# Designing a nanobody against a PadR-like regulator

The target is a PadR-like family transcriptional regulator from Mycoplasmatota, possibly a single domain of the full protein. Its binding site combines a helical face, neighboring strands and a loop with adjacent prolines. Nothing here is measured at the bench: the structures and binding effects are all computed predictions.

Target sequence: MSTQLKKGVLEMVVLNKIAQRDTYGYDIYQEISSNMAISESTIYPILRKLTKEGLCETYLRESSEGPPRKYFKITRQGKRRIEVLRVDWTKFQRVVNLMIRSDRYE

Starting nanobody: QVQLVESGGGLVQPGGSLRLSCAASGFTFSEYNMTWVRQAPGKGPEWIAVITDNGITRRTDSTKGRFTISRDNAKNTLYLQMTSLKPEDTALYYCAKLSQLRGTIEYRGPGTQVTVSS

Modelled complex:
């Protein structure tokens, strides 16, 4: 699969996970990687980009051992962005699926 | 190669102050969370303070607010400002680079000795 095609979708998926609940960065990686082949080195730059763009923010949460862990929380701007992204994705994937459909009988 | 080199330790009287420094190289310092850890003789390691790549800090309650972590990304340097030092603060202090997603220690320096005695 093309890196360019996957990257744009991954940003939406990551932002959507954060919108569902405050999330530890490694948990985001684990959940996504159980569904597709990706690396930690792919996920962290996405998290940094979303944070830099103001779509999420970070805080530290207590851990049972060692230093506190970094958690990601959706911002108001992030909530607005993911709602737009879901609508745009729905429209886009319908058009693409229609154009590449191979299950018609003739 | 990742390198972390601590400095600024030494002998200090109770009630005194020290500023520890940690010079970092071999990685993009500004992209990593960093921590200070201390280890007293015969005891296990104790994390002291953490600072995120975007400057958010947290410190352990056991030092009762006497130690402050900071960073200067332009100089690739981590700091620990220590005040009101007590004999129980005597330990080897080292800085550590934390993994970006897991938040666990990836690398640590050899440390700098802090000795607080009257």
């Amino acid at each position: 699969m093309s890196t360019q095609l996957k990257k744009g979708v991954l940003e939406m998926v990551v932002l959507n996970k954060i919108a569902q609940r405050d999330t530890y960065g490694y948990d985001i990686y684990q959940e996504i990687s159980s569904n597709m082949a990706i690396s930690e080195s792919t996920i962290y730059p996405i998290l940094r980009k979303l944070t830099k763009e103001g779509l999420c923010e970070t805080y530290l949460r207590e851990s049972s051992e060692g230093p506190p862990r970094k958690y990601f929380k959706i911002t108001r701007q992030g909530k607005r962005r993911i709602e737009v992204l879901r609508v745009d994705w729905t429209k886009f994937q319908r058009v693409v699926n229609l154009m590449i459909r191979s299950d018609r009988y003739e | 190669q990742v390198q972390l080199v601590e400095s600024g330790g030494g002998l200090v009287q109770p009630g005194g102050s020290l500023r520890l420094s940690c010079a970092a190289s071999g990685f993009t310092f500004s992209e990593y969370n960093m921590t200070w850890v201390r280890q007293a003789p015969g005891k296990g390691p104790e994390w002291i303070a953490v600072i995120t790549d975007n400057g958010i800090t947290r410190r352990t309650d056991s030092t009762k607010g006497r130690f402050t972590i900071s960073r200067d990304n332009a100089k690739n340097t981590l700091y620990l400002q220590m005040t009101s030092l007590k004999p129980e603060d005597t330990a080897l202090y080292y800085c550590a680079k934390l993994s970006q997603l897991r938040g666990t220690i990836e690398y640590r320096g050899p440390g700098t000795q802090v000795t607080v005695s009257s």

Numbering runs sequentially along each chain, without an antibody scheme. In the starting model, the nanobody's CDR3 loop meets the helices around target Tyr26, Glu40 and Tyr44. CDR2 lies across target Leu60 and reaches Arg48 and Lys70, CDR1 touches target Arg48, and the binder's framework residue Trp47 rests on target Gly66, Pro67 and Pro68. All mutations are in the binder.

## The strands and the helical face

Changing isoleucine 56 to glutamine, arginine 58 to histidine and glutamine 100 to leucine is predicted to reduce affinity sharply compared with the starting design. Originally, Ile56 lies against target Leu60, Arg58 forms a salt bridge with target Glu62, and Gln100 touches target Tyr44. The variant cannot be placed reliably on the target, so no single mutation can be blamed.

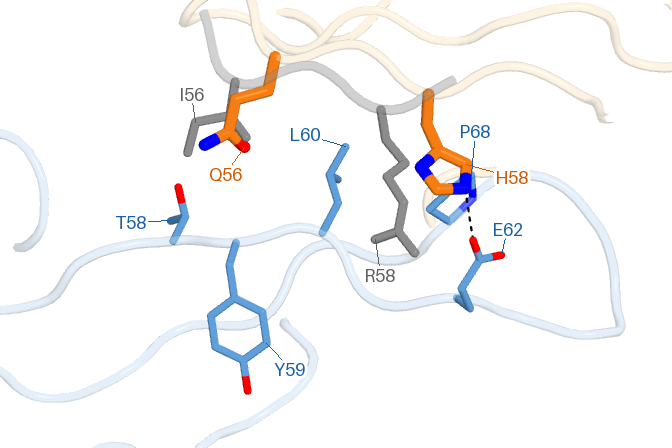
Arginine 58 to histidine and isoleucine 56 to glutamine near target Leu60, Glu62 and Pro68, with old side chains in gray, new ones in orange and target residues in blue. The close-ups each come from a single predicted structure, whose polar contacts are dashed; some don't hold up in repeat predictions, and the text doesn't count them.

Mutating asparagine 33 to threonine leaves the nanobody a stronger predicted binder. Both side chains at this CDR1 position only graze target Lys70, so the contacts do not explain the gain. Thr33 is carried forward in the best design so far.

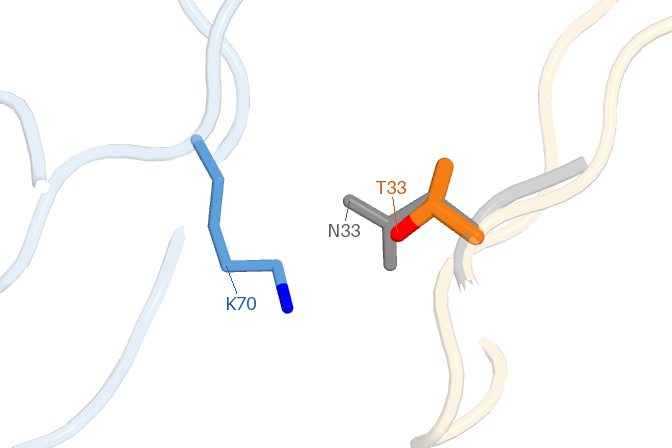
Asparagine 33 to threonine beside target Lys70.

The variant with serine 30 to aspartate, arginine 58 to histidine and leucine 101 to aspartate falls far below the best design so far in predicted binding. Ser30 is peripheral, but Leu101 nestles among target Gly25, Tyr26, Tyr29, Glu40, Ile43 and Tyr44. Burying a carboxylate beside that glutamate could be costly, although no dependable complex emerges to confirm it, and His58 may contribute.

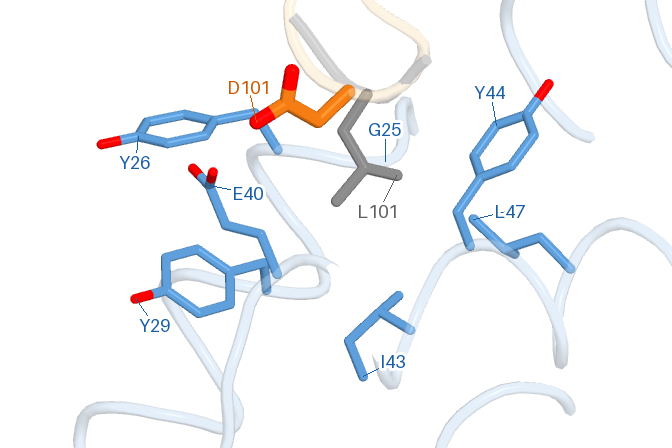
Leucine 101 to aspartate among target Tyr26, Tyr29, Glu40, Ile43 and Tyr44.

Together, threonine 57 to valine, glutamine 100 to methionine and arginine 102 to glutamate are expected to weaken binding greatly. Arg102 normally lies against target Tyr26, hydrogen bonds to it and pairs with target Glu40. Reversing its charge plausibly turns attraction into repulsion, but the variant's position is too uncertain to show new contacts.

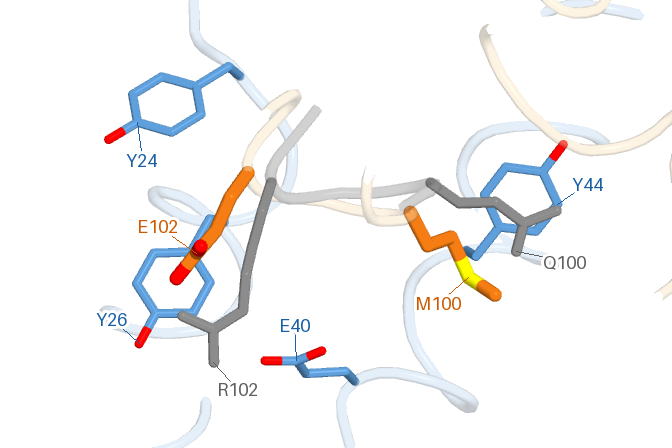
Arginine 102 to glutamate and glutamine 100 to methionine near target Tyr24, Tyr26, Glu40 and Tyr44.

## CDR2 along the strands

On its own, threonine 57 to valine leaves an about equally good binder in the prediction, and is not kept. Either residue makes only glancing contact with target Leu60. This suggests that the previous variant suffers mainly from its CDR3 mutations.

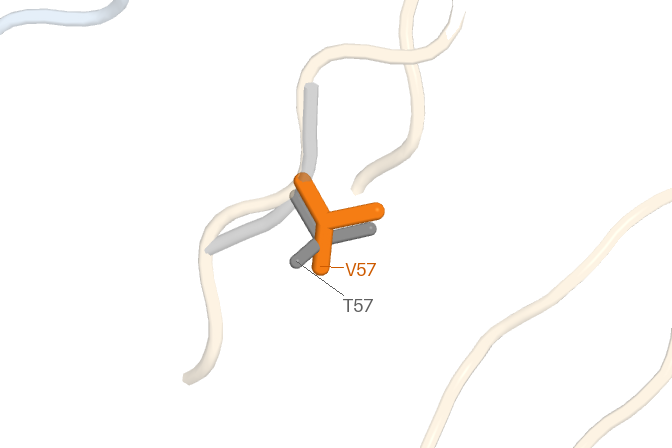
Threonine 57 to valine, with no target residue close enough to draw.

With asparagine 54 to aspartate, the modelled nanobody outperforms the best design so far. Asn54 already hydrogen bonds to target Thr58. The similarly shaped aspartate keeps that bond, fits more closely against the threonine and adds a salt bridge to target Lys70. The new charge pair probably explains the gain, even as binder Arg58 loses a hydrogen bond to the backbone of target Leu60. Asp54 is carried forward alongside Thr33.

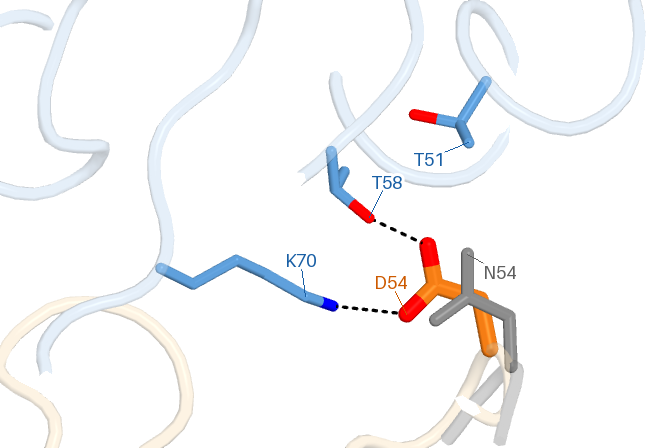
Asparagine 54 to aspartate beside target Thr51, Thr58 and Lys70.

Trimming isoleucine 56 to valine is predicted to preserve affinity. The smaller branched side chain still covers target Leu60, and binder Arg58 regains its bond to that residue's backbone. Isoleucine's extra carbon seems unnecessary, but without a clear gain the design stays as it is.

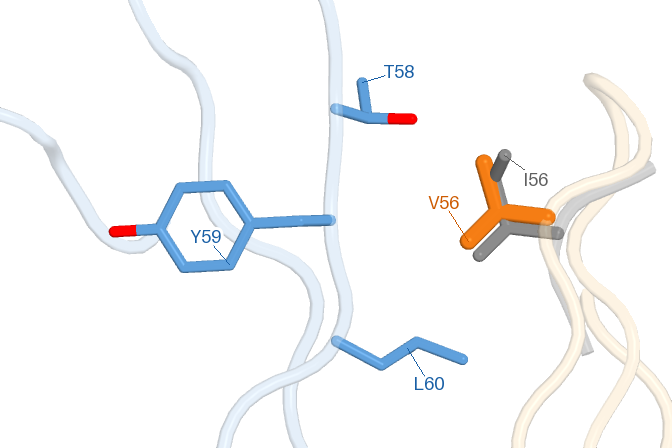
Isoleucine 56 to valine beside target Thr58, Tyr59 and Leu60.

## Charges across CDR3 and CDR2

Switching arginine 102 to isoleucine makes the nanobody a weaker predicted binder. Isoleucine still touches target Tyr26, and the backbone hydrogen bond to target Tyr24 survives. What disappears is the hydrogen bond to target Tyr26 and the salt bridge to target Glu40. Hydrophobic contact alone apparently cannot replace arginine's charged, hydrogen-donating tip.

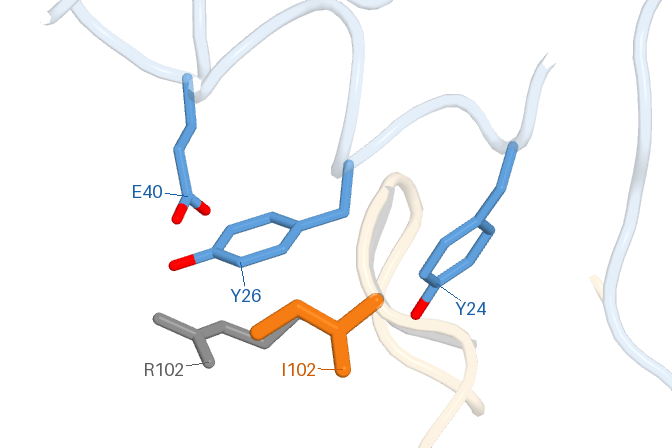
Arginine 102 to isoleucine near target Tyr24, Tyr26 and Glu40.

The threonine 57 to lysine variant roughly matches the best design so far in computed binding and is set aside. Lysine, like threonine, only brushes target Leu60, and its charge finds no partner on the target. Binder Arg58 again picks up its bond to the target backbone, with no evident benefit.

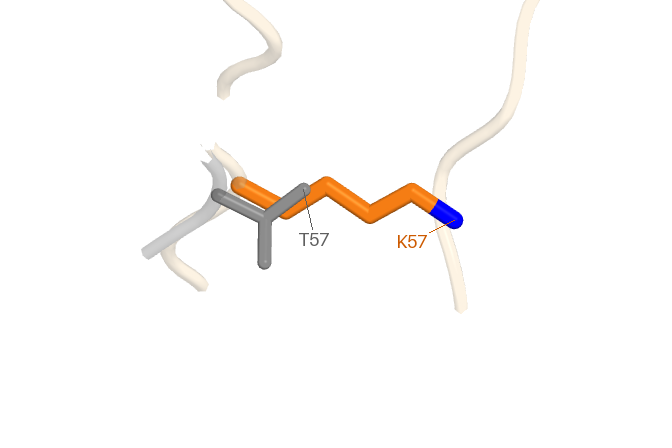
Threonine 57 to lysine, with no target residue within drawing range.

Combining valine 50 to glutamate, aspartate 53 to tyrosine and leucine 98 to aspartate is predicted to cut affinity severely. Val50 and Leu98 ordinarily cover target Pro68 and Pro67, respectively, while Asp53 hydrogen bonds to target Tyr44 and bridges target Arg48 and Lys70. No trustworthy arrangement is found for the variant. Placing charges against nonpolar proline rings and removing a well-paired acid could both hurt, but their effects cannot be separated.

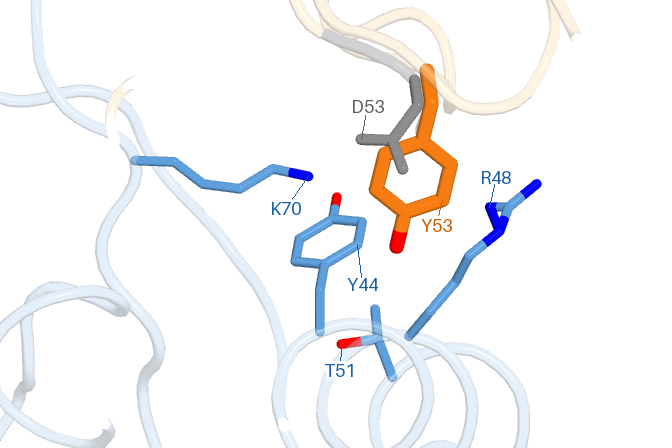
Aspartate 53 to tyrosine near target Tyr44, Arg48, Thr51 and Lys70, with the variant laid onto the earlier design's pose.

Changing leucine 101 to lysine leaves predicted binding about as strong, and is not adopted. Of leucine's broad set of target contacts, lysine retains only Tyr26. The interface also shifts: binder Glu31 gains a salt bridge to target Arg48, binder Val50 moves from target Pro68 to Pro67, and binder Trp47 lets go of target Gly66. Gains elsewhere may offset the lost packing, so the tie need not mean that lysine fits the pocket.

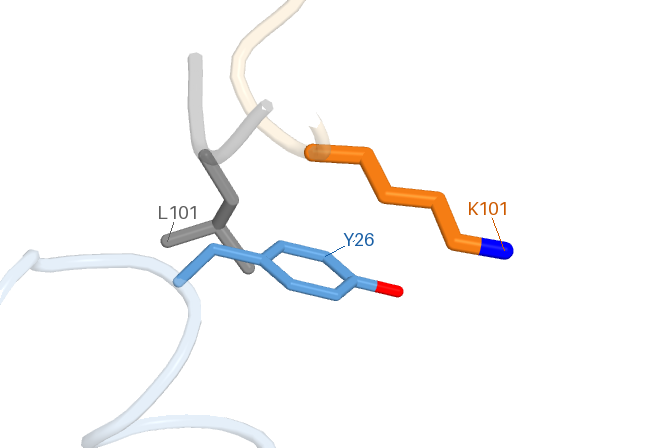
Leucine 101 to lysine beside target Tyr26, with the old binder laid onto the new pose.

## Around target Leu60 and Glu62

A variant carrying threonine 57 to serine comes out level with the best design so far in the prediction, so threonine stays. Contact with target Leu60 remains marginal. With valine, lysine and serine all tolerated, this position seems to contribute little to the interface.

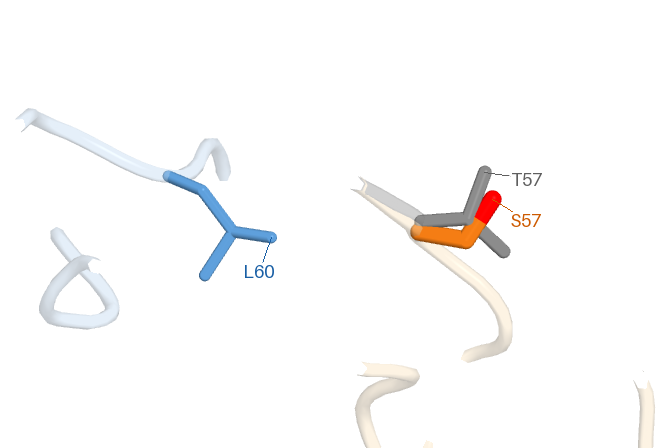
Threonine 57 to serine near target Leu60.

Mutating threonine 52 to serine, aspartate 54 to leucine and arginine 58 to phenylalanine is expected to lower affinity. Ser52 loses threonine's steady contact with target Leu60 and Lys70, and Leu54 gives up both the hydrogen bond to target Thr58 and the salt bridge to target Lys70. Phe58 lies against target Leu60, Glu62 and Pro68, without arginine's charge pairing. The earlier gain from Asp54 makes its removal a likely contributor, though it is not isolated here.

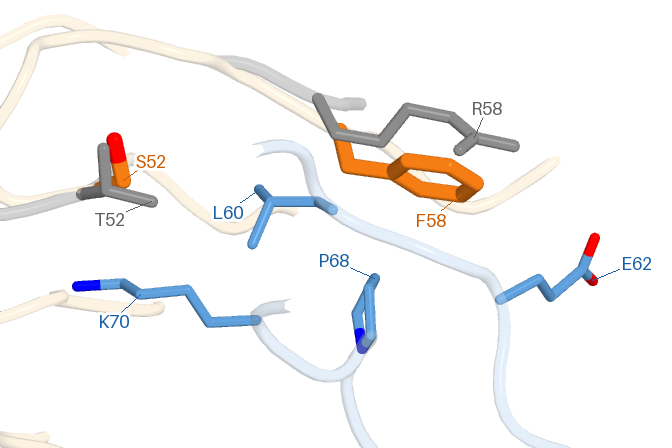
Arginine 58 to phenylalanine and threonine 52 to serine near target Leu60, Glu62, Pro68 and Lys70.

Arginine 58 to phenylalanine, glutamine 100 to leucine and leucine 101 to tryptophan together leave a far weaker predicted binder. They replace the salt bridge partner of target Glu62, a polar neighbor of target Tyr44 and the occupant of the helical pocket. Tryptophan may be too bulky there, but that remains a guess because the model settles on no convincing complex.

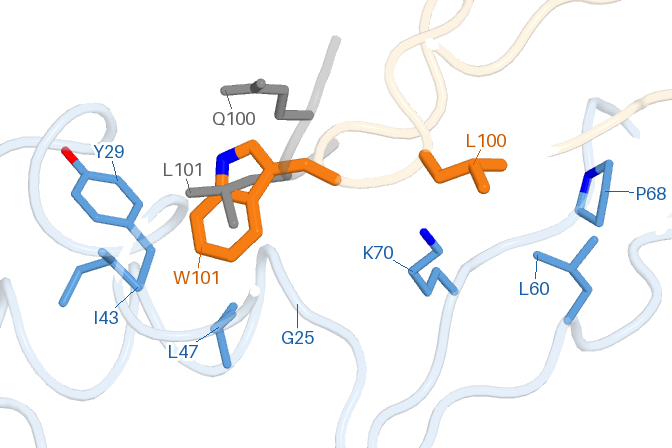
Leucine 101 to tryptophan and glutamine 100 to leucine, with target residues including Gly25, Tyr29, Ile43 and Leu47.

With arginine 58 to glutamate, computed binding is on a par with the best design so far, and the mutation is not kept. Glu58 still touches target Pro68 but loses the contact with target Leu60 and the salt bridge to target Glu62. Since even charge reversal is tolerated, that bridge appears dispensable.

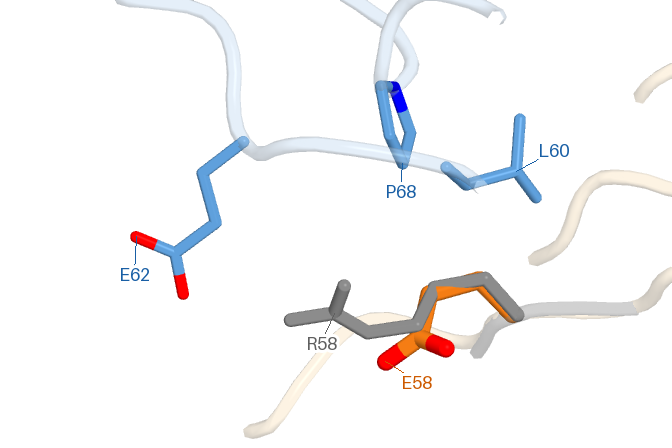
Arginine 58 to glutamate near target Leu60, Glu62 and Pro68.

## Target Tyr44 and the neighboring pocket

Changing glutamate 31 to aspartate, isoleucine 56 to glutamate and glutamine 100 to glycine is predicted to leave affinity about unchanged. Asp31 adds a salt bridge to target Arg48 and backbone hydrogen bonds with target Tyr44 and Arg48, while Glu56 still rests on target Leu60. Gly100 nearly loses touch with target Tyr44, which binder Tyr32 now contacts. Meanwhile, binder Asp53 loses its hydrogen bond to target Tyr44, and binder Asp54 its bridge to target Lys70. Gains and losses seem to cancel, and none of these mutations is kept.

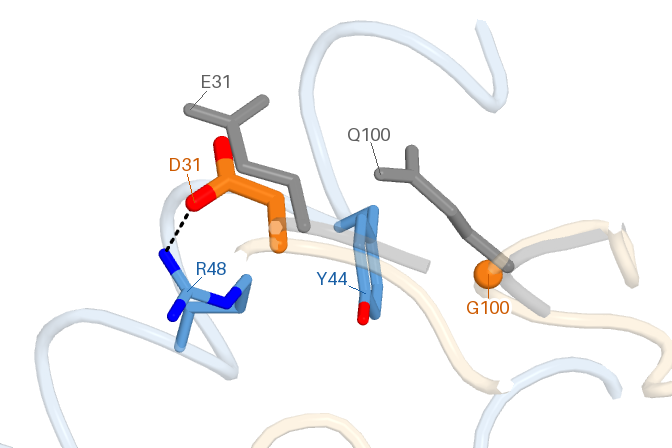
Glutamate 31 to aspartate and glutamine 100 to glycine beside target Tyr44 and Arg48.

Enlarging glutamine 100 to tyrosine yields a weaker binder in the model. The ring reaches beyond target Tyr44 to Leu47, Arg48 and Phe72, yet binder Asp53 and Asp54 lose the same polar interactions as in the previous variant. Here there are no new bonds from CDR1 to compensate. Extra packing is apparently a poor trade when it disturbs a neighboring polar network.

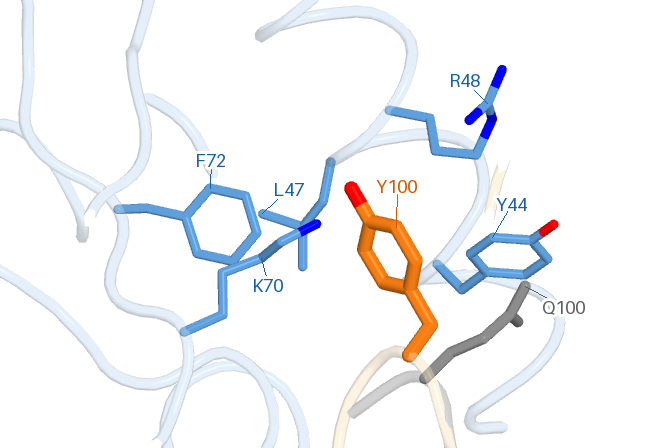
Glutamine 100 to tyrosine among target Tyr44, Leu47, Arg48, Lys70 and Phe72.

The combination of isoleucine 56 to valine, arginine 58 to methionine and leucine 101 to asparagine beats the best design so far in predicted binding, and all three are kept. Val56 maintains contact with target Leu60, while Met58 trades the salt bridge for packing along target Leu60, Glu62 and Pro68. Asn101 loses leucine's contacts with target Tyr29 and Tyr44 but stays in the pocket, adding a hydrogen bond to the backbone of target Glu40. Its own backbone bonds to that of target Tyr26, as leucine's does in the starting model.

Elsewhere, binder Val50 gains contact with target Leu60, binder Arg102 switches its backbone hydrogen bond from target Tyr24 to Arg69, and binder Trp47 releases target Gly66. Val56 alone is neutral, which points toward Met58, Asn101 or the combination as the source of the gain.

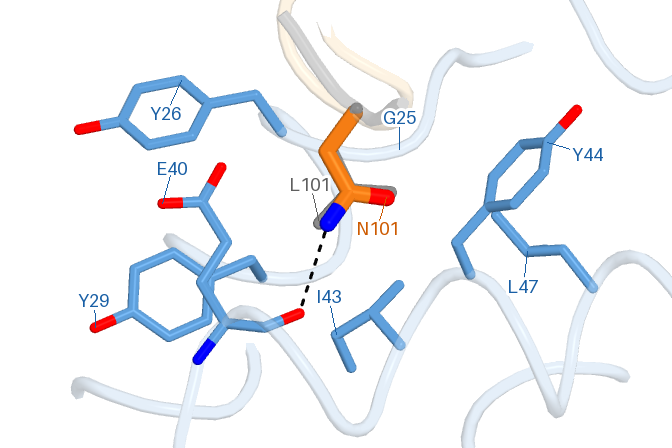
Leucine 101 to asparagine among target Gly25, Tyr26, Glu40 and Ile43.

## The whole interface

The best design overall carries Thr33, Asp54, Val56, Met58 and Asn101. It is predicted to bind far better than the starting nanobody, and its interface is modelled with confidence.

Final nanobody: QVQLVESGGGLVQPGGSLRLSCAASGFTFSEYTMTWVRQAPGKGPEWIAVITDDGVTMRTDSTKGRFTISRDNAKNTLYLQMTSLKPEDTALYYCAKLSQNRGTIEYRGPGTQVTVSS

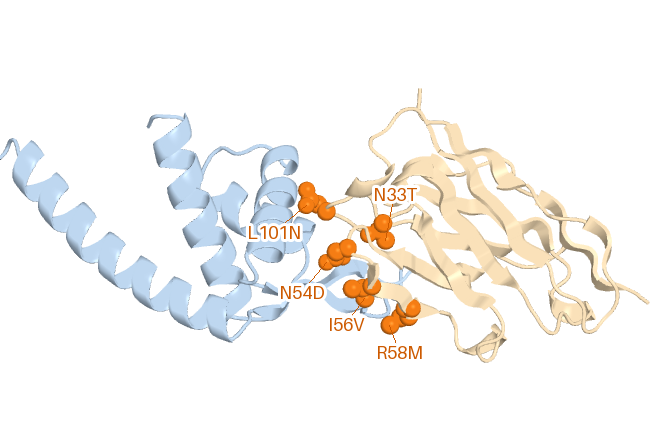
The final complex, with the target in pale blue, the binder in pale orange and side chains that differ from the start as orange spheres.

The predictions favor short acidic side chains at binder positions 53 and 54, where they pair with target Arg48 and Lys70 and hydrogen bond to target Tyr44 and Thr58. Beside them, they favor an uncharged, largely hydrophobic surface, made of binder Trp47, Val50, Thr52, Val56, Met58 and Leu98, over target Leu60, Pro67 and Pro68. Binder position 58 needs no positive charge, position 57 is permissive, and threonine is preferred to asparagine at 33 for reasons the contacts do not reveal.

On the helical face, the models favor binder Arg102 against target Tyr26 and Glu40, with a medium-sized neutral residue such as asparagine or leucine filling the pocket from position 101. They argue against removing that arginine's charge or crowding position 100 with tyrosine. Less certainly, since the evidence comes from combined mutations, they also disfavor acids facing the target's prolines or Glu40, tryptophan at binder position 101, and replacing either CDR2 aspartate with a larger, uncharged residue.